# A nanobody against Clostridium glycerol dehydratase

The target, glycerol dehydratase from Clostridium (possibly a single domain of it): MINHYLDKPAIVIYKNKDIKNVVDFDELLWGIEEENIPCRVDIKDEKSAEKLAYKAAQDSKLGIGIGIGNDNRLVITHSKLNFGETLFDVDLERDVYILRNLGSNAARIVKGVPLKKYKD

The starting nanobody, numbered sequentially like the target: QVQLQESGGGLEQAGDSLRLSCAASGLTLSLSLMGWFRQAPGKEREFVAYIEPISPSTYYTNSVKGRFTISRDNAKNTVYLQMNSLKPEDTAVYYCARLVLTDLDRGLFTYQYWGQGTQVTVSS

In silico complex, binder last:
Amino acid sequence: MINHYLDKPAIVIYKNKDIKNVVDFDELLWGIEEENIPCRVDIKDEKSAEKLAYKAAQDSKLGIGIGIGNDNRLVITHSKLNFGETLFDVDLERDVYILRNLGSNAARIVKGVPLKKYKD
Amino acid sequence: QVQLQESGGGLEQAGDSLRLSCAASGLTLSLSLMGWFRQAPGKEREFVAYIEPISPSTYYTNSVKGRFTISRDNAKNTVYLQMNSLKPEDTAVYYCARLVLTDLDRGLFTYQYWGQGTQVTVSS
Repeated sequence: MINHYLDKPAIVIYKNKDIKNVVDFDELLWGIEEENIPCRVDIKDEKSAEKLAYKAAQDSKLGIGIGIGNDNRLVITHSKLNFGETLFDVDLERDVYILRNLGSNAARIVKGVPLKKYKD
Repeated sequence: QVQLQESGGGLEQAGDSLRLSCAASGLTLSLSLMGWFRQAPGKEREFVAYIEPISPSTYYTNSVKGRFTISRDNAKNTVYLQMNSLKPEDTAVYYCARLVLTDLDRGLFTYQYWGQGTQVTVSS
């Protein structure tokens, strides 16, 4: 691939091809976008969220990868972390409020600012 | 292979200061959520402090706020706990850990790696 637009800085999200429609997937994206960090999403054959996140981080010029696996996990990691080291690892059966916060925090890692907690 | 090794514990008198160290190997400290925990005899392990990856943000349990300071030195791949104004209630085995966040609202962590612990004993 020679197209330099695919090399632009972005958080990379790899989603398994067989996972059902993730309810509130748009909330994850909105969390990233509200922090003013670009992201892109691709579909992959890999089932493991951790493997997807690891590869996504390696492909991200911003160094942040998000994996959404057929193992019902969402994993966020950094390109400089070893496989098996992760930042966030959550079960996709959780409610919508987690996904938006996770997107914001992925972006906040890029920005080097404090992580966002849910309000009281 | 990740290893966390605590050191610097000892026998102190109330009001003294002590600095604990946690030497990390096999992990990327600057990108790790690191914490200190302690376990007194007959009690469950309790949260003491953590430091966020990248950001200098730190958090403390109320009983140590203002007396303890968590910090890290990425060049030495080491996390520190500076403990000032020690009290007998601070007597415990202190553990360093690498954490993965699961629920920010409730402060729940998955403990990915633990150290072996270092004993701190404070006499009155």

All structures here were computed, and every statement about binding is a prediction drawn from a modelled interface rather than a measurement.

## CDR1 and the contacts of CDR2 and CDR3

The predicted outcome of T28I, L99P and G107P was a large loss of engagement against the starting design, which served as the reference, or best design so far. In CDR1, T28 had hydrogen-bonded to the backbone of target K80 and, through its own backbone, to target E85. L99 and G107 in CDR3 had no steady contacts. The variant could not be placed reliably on the target, and either the missing hydroxyl or the rigid prolines could have been responsible.

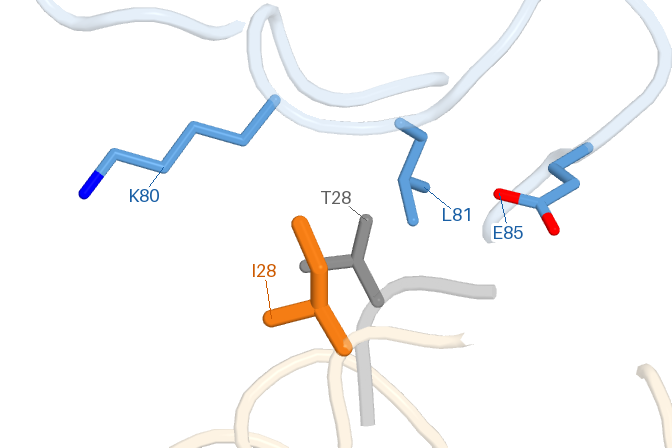
T28I near target K80, L81 and E85, with the old side chain gray, the new one orange and target residues blue. Only one of the repeated predictions is pictured each time, with dashes for its possible hydrogen bonds; only those that persist from model to model count as bonds in the text.

Predicted affinity after E52I, L101M and D105M was sharply reduced. E52 in CDR2 had rested against target L115 and hydrogen-bonded to its backbone. In CDR3, L101 had paired backbones with target L87 and leaned on F88, while D105 had bonded to the backbone of target Y118. Hydrophobic side chains could not replace those of E52 and D105 as hydrogen-bond partners, but without a dependable pose the cause remained open.

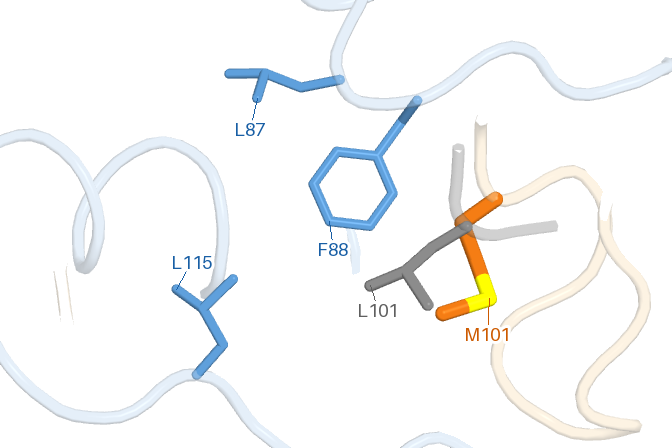
L101M near target L87, F88 and L115.

With T28R and Y50L, modelled binding suffered badly. The small hydroxyl side chain beside target K80 became long and positive, and CDR2 gave up the tyrosine that had hydrogen-bonded to target K117. Arginine might have been unwelcome so near a lysine, though no credible complex emerged to show it.

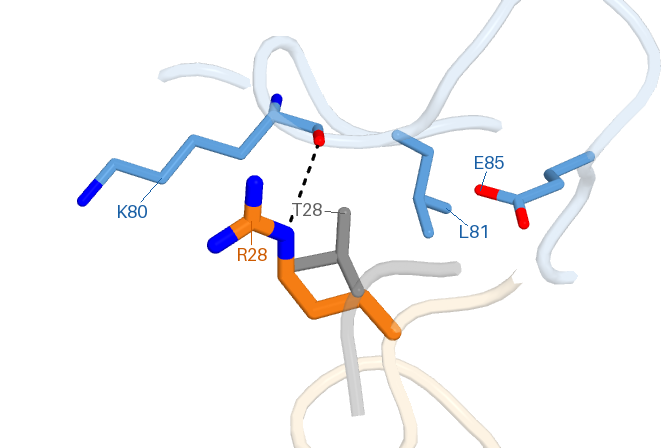
T28R near target K80, L81 and E85.

In the presence of T28K, V100I and L104G, predicted binding appeared greatly diminished. Position 28 again took a positive charge near target K80. In CDR3, V100 had lain against the target strand at F88 and D89, and L104 had only grazed target N101, N105 and K116. The pose was again uncertain, so the effects of added charge, bulk and flexibility could not be separated.

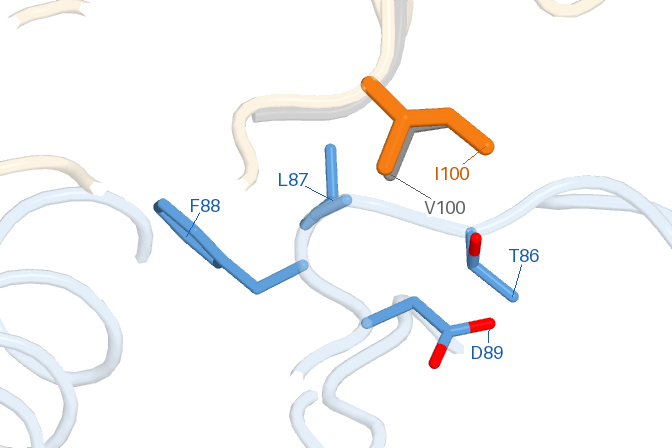
V100I near target T86, L87, F88 and D89, with the variant laid onto the earlier design's pose.

## CDR2 and the target loop around P114

S57R and Y59L made essentially no change to predicted engagement. R57 kept the serine's contact with target P114 and added a hydrogen bond to the L115 backbone, while L59 only brushed target K117, against which the tyrosine had rested. Binder S55 and L104 picked up contacts with target P114 and K117, respectively. Gains and losses may have cancelled, and the starting design remained the reference.

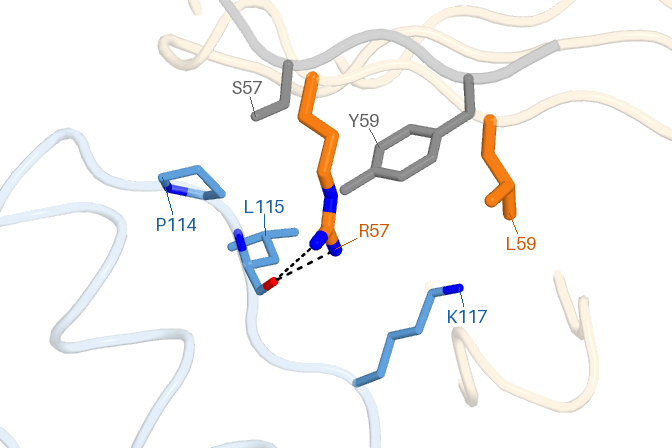
S57R and Y59L near target P114, L115 and K117.

## CDR3 along the target strand

Computed affinity after L101G and D105F improved, and this variant became the reference. G101 gave up the leucine's contact with target F88, but its backbone now paired with target D89 as well as L87. Removing the side chain plausibly let CDR3 lie closer along the strand. F105 traded a hydrogen bond to the target Y118 backbone for aromatic contact with that residue. Binder D103 and L104 also settled against target I98 and F88, respectively. Neither edit could be credited alone.

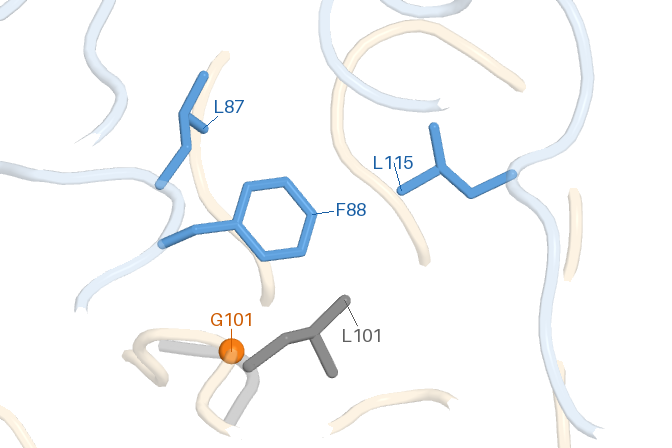
L101G near target L87, F88 and L115.

With L99F and D103G, predicted binding suffered heavily. L99 had skimmed target T86 and D103 had rested on target I98, but neither replacement held a steady contact. Binder R98 also lost its packing and salt bridge with target E85. A bulkier residue and a more flexible one may together have unsettled CDR3, and the variant was set aside.

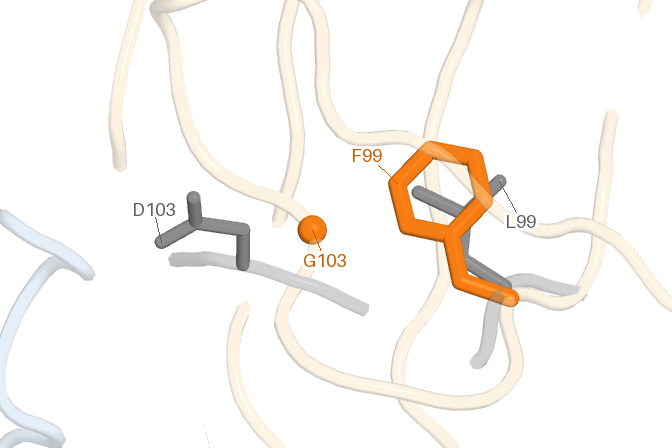
D103G and L99F, with the old binder laid onto the new pose and no target residue close enough to draw.

In the presence of L104N and F109G, modelled binding appeared enhanced, giving a new reference. N104 lost the leucine's contact with target F88, and position 109 had no steady contact before or after, so the edited residues did not explain the gain directly. The pose shifted, however. Binder L99 took over against target F88, E52 reached target P114, and P53 moved from target L87 to L115. Binder R98 lost its salt bridge to target E85 here too, which suggested that this bridge was dispensable.

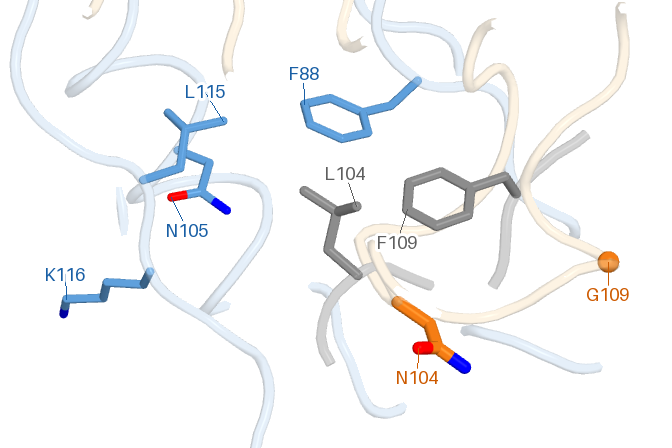
L104N and F109G, shown with target F88, N105, L115 and K116.

## The target loop from K80 to T86

The predicted outcome of T28I and R98K was a large loss. In the current reference, T28 touched target L81 and hydrogen-bonded to E85 through both backbone and side chain. I28 lay against target K80 and L81 but made no such bonds. In CDR3, the shorter K98 lost the arginine's hydrogen bond to the target T86 backbone. Backbone pairing with target D89 passed from binder G101 to V100. New contacts, including a salt bridge from binder R106 to target D120, apparently did not compensate.

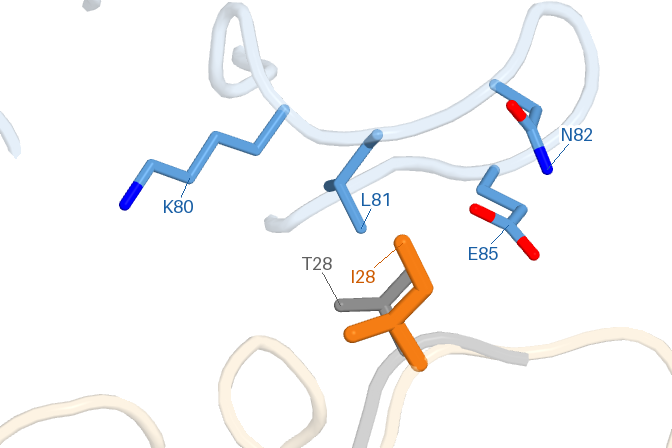
T28I near target K80, L81, N82 and E85.

Predicted affinity after G26A and V100N fell steeply. Position 26 in CDR1 stayed marginal, brushing target N82 instead of E85. V100 had only skimmed target T86 and D89, whereas N100 hydrogen-bonded to T86 and to the backbones of G84 and T86. The pose shifted, and binder P53, L99 and T102 lost their contacts with target L115, F88 and V90, respectively. The new polar bonds seemed to come at the expense of more valuable hydrophobic packing.

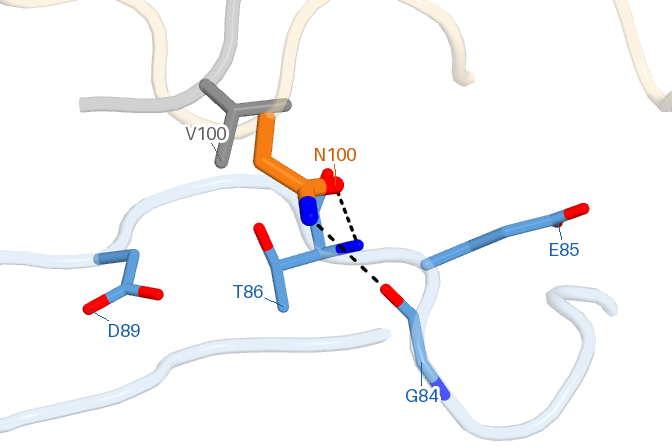
V100N near target G84, E85, T86 and D89.

## CDR3 beside target F88 and V90

With S30E, L99F and T102A, predicted binding improved, and all three edits were carried forward. Position 30 in CDR1 still had no steady contact. F99 kept the leucine's place against target F88, now with an aromatic ring, and the smaller A102 held target V90 and D95 while releasing I98. Binder P53 left target L115, and D103 lost contacts with target N101 and L102, so the contacts alone did not account for the gain. L99F had earlier belonged to a much poorer variant. It may have fared differently because D103G was absent or because position 99 now lay against target F88.

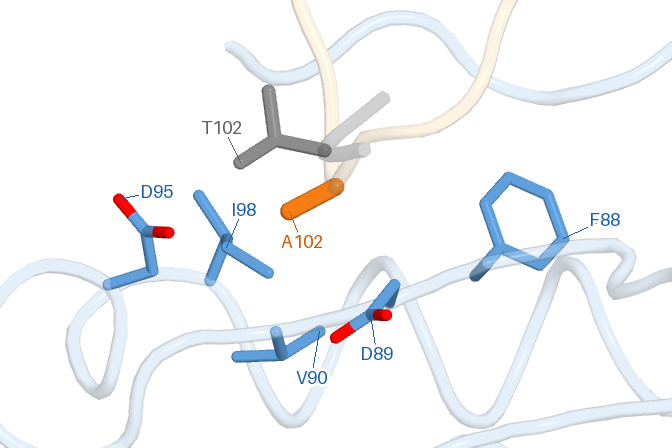
T102A near target F88, D89, V90, D95 and I98.

## CDR1, CDR2 and the surrounding contacts

In the presence of L27Y, Y59A and Y113L, computed binding appeared diminished. Y27 pressed against target E85, which the leucine had only grazed, but its neighbour T28 lost its bonds to E85 and its contact with L81, perhaps displaced by the ring. A59 gave up the tyrosine's hydrogen bond and packing with target K117, and position 113 in CDR3 lost a faint contact with target G84. The reference was retained.

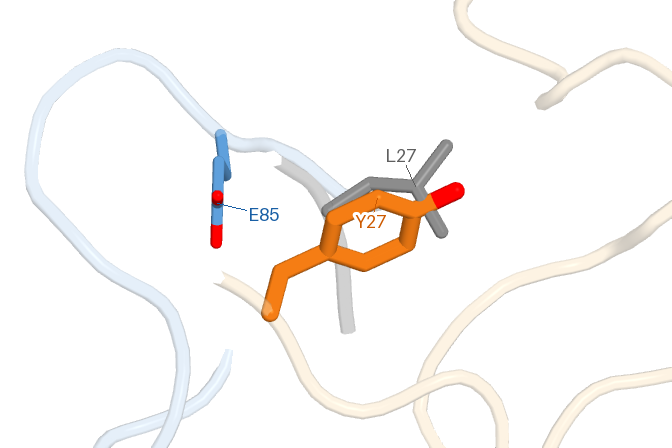
L27Y near target E85.

For L31F, S55A and A102R, the predicted outcome was a large loss. F31 in CDR1 touched target H78, K80 and L81 as the leucine had, but binder T28 lost L81, possibly through crowding. A55 rested on target G112, where the serine had made only glancing contact. R102 kept target V90 and D95 and formed a salt bridge with D95, yet it also came close to target R94. Repulsion between the arginines may have offset that bridge.

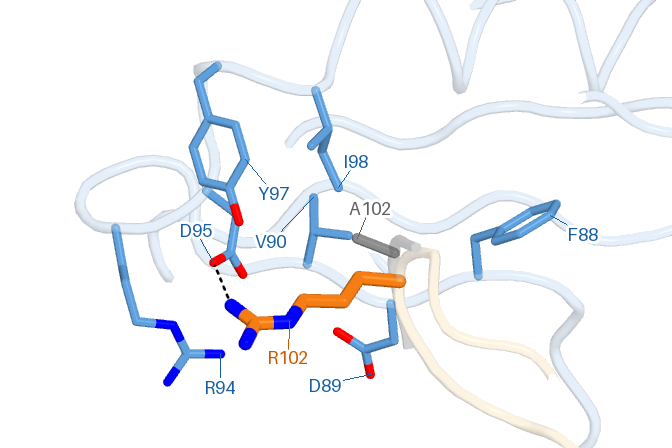
A102R near target F88, D89, V90, R94, D95, Y97 and I98.

Modelled affinity after T28V and E52S was far lower, and the complex could not be placed with confidence. Valine kept the shape of threonine without the hydroxyl that bonded to target E85. Serine was probably too short to reproduce the glutamate's packing against target P114 and L115 or its bond to the L115 backbone. Either loss might have sufficed.

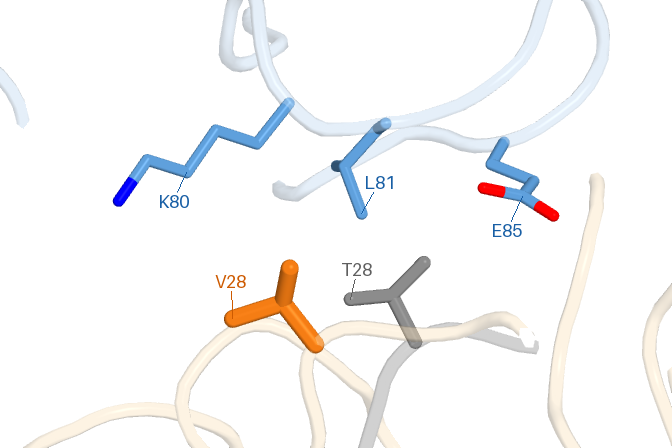
T28V near target K80, L81 and E85.

With L31T, S55R and Y59D, predicted binding suffered severely. Threonine offered less hydrophobic surface to target H78, K80 and L81, and arginine brought bulk and charge beside target G112, V113 and P114. Aspartate complemented the charge of target K117 but lacked the tyrosine's reach and ring. No reliable pose was obtained to distinguish these possibilities.

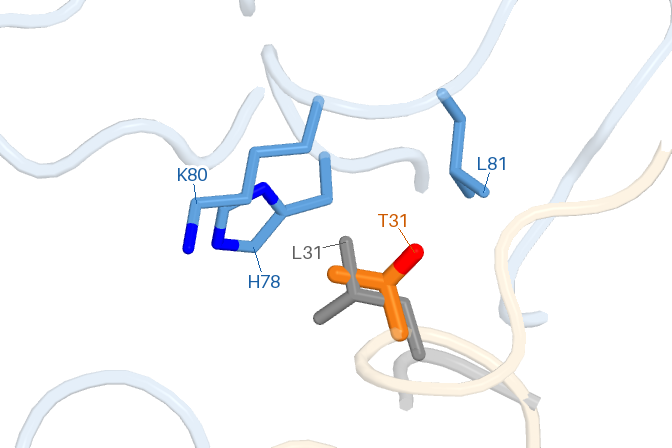
L31T near target H78, K80 and L81.

## The interface as a whole

The best design carried S30E, L99F, L101G, T102A, L104N, D105F and F109G, and was predicted to bind far better than the start, with a confidently modelled interface.

Its sequence: QVQLQESGGGLEQAGDSLRLSCAASGLTLELSLMGWFRQAPGKEREFVAYIEPISPSTYYTNSVKGRFTISRDNAKNTVYLQMNSLKPEDTAVYYCARFVGADNFRGLGTYQYWGQGTQVTVSS

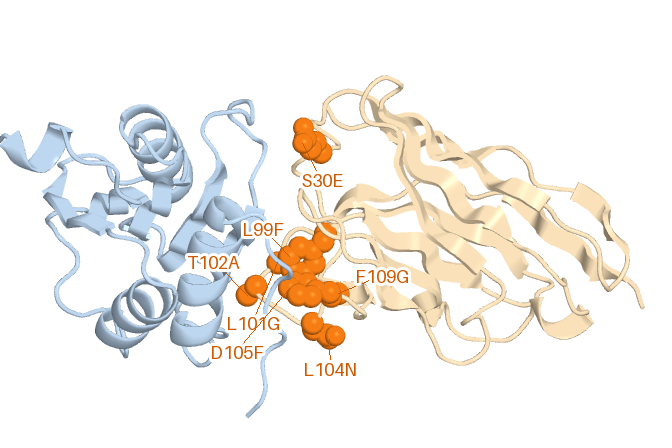
The final complex, with the target pale blue, the binder pale orange and side chains that differ from the start as orange spheres.

The predictions favored a CDR3 fitted closely to the target strand. Glycine at binder position 101 paired its backbone with target D89, and a small alanine at 102 lay against V90 and D95. Aromatic side chains at 99 and 105 both met target F88, with F105 also reaching L115. Binder R98 supplied a hydrogen bond to the target T86 backbone.

On either side, the predictions favored keeping the original residues. In CDR1, these were a small hydroxyl side chain at 28 for target E85 and a leucine at 31 for H78, K80 and L81. In CDR2, E52 held target P114 and L115, S57 touched P114, and Y59 held K117, although leucine at 59 was tolerated alongside S57R.

Every variant that replaced binder T28, L31 or E52 was predicted to be far worse, though none of these edits was tested alone. The predictions also argued against prolines at 99 and 107, a positive charge near target R94, and new polar bonds gained at the cost of packing against target F88 and V90.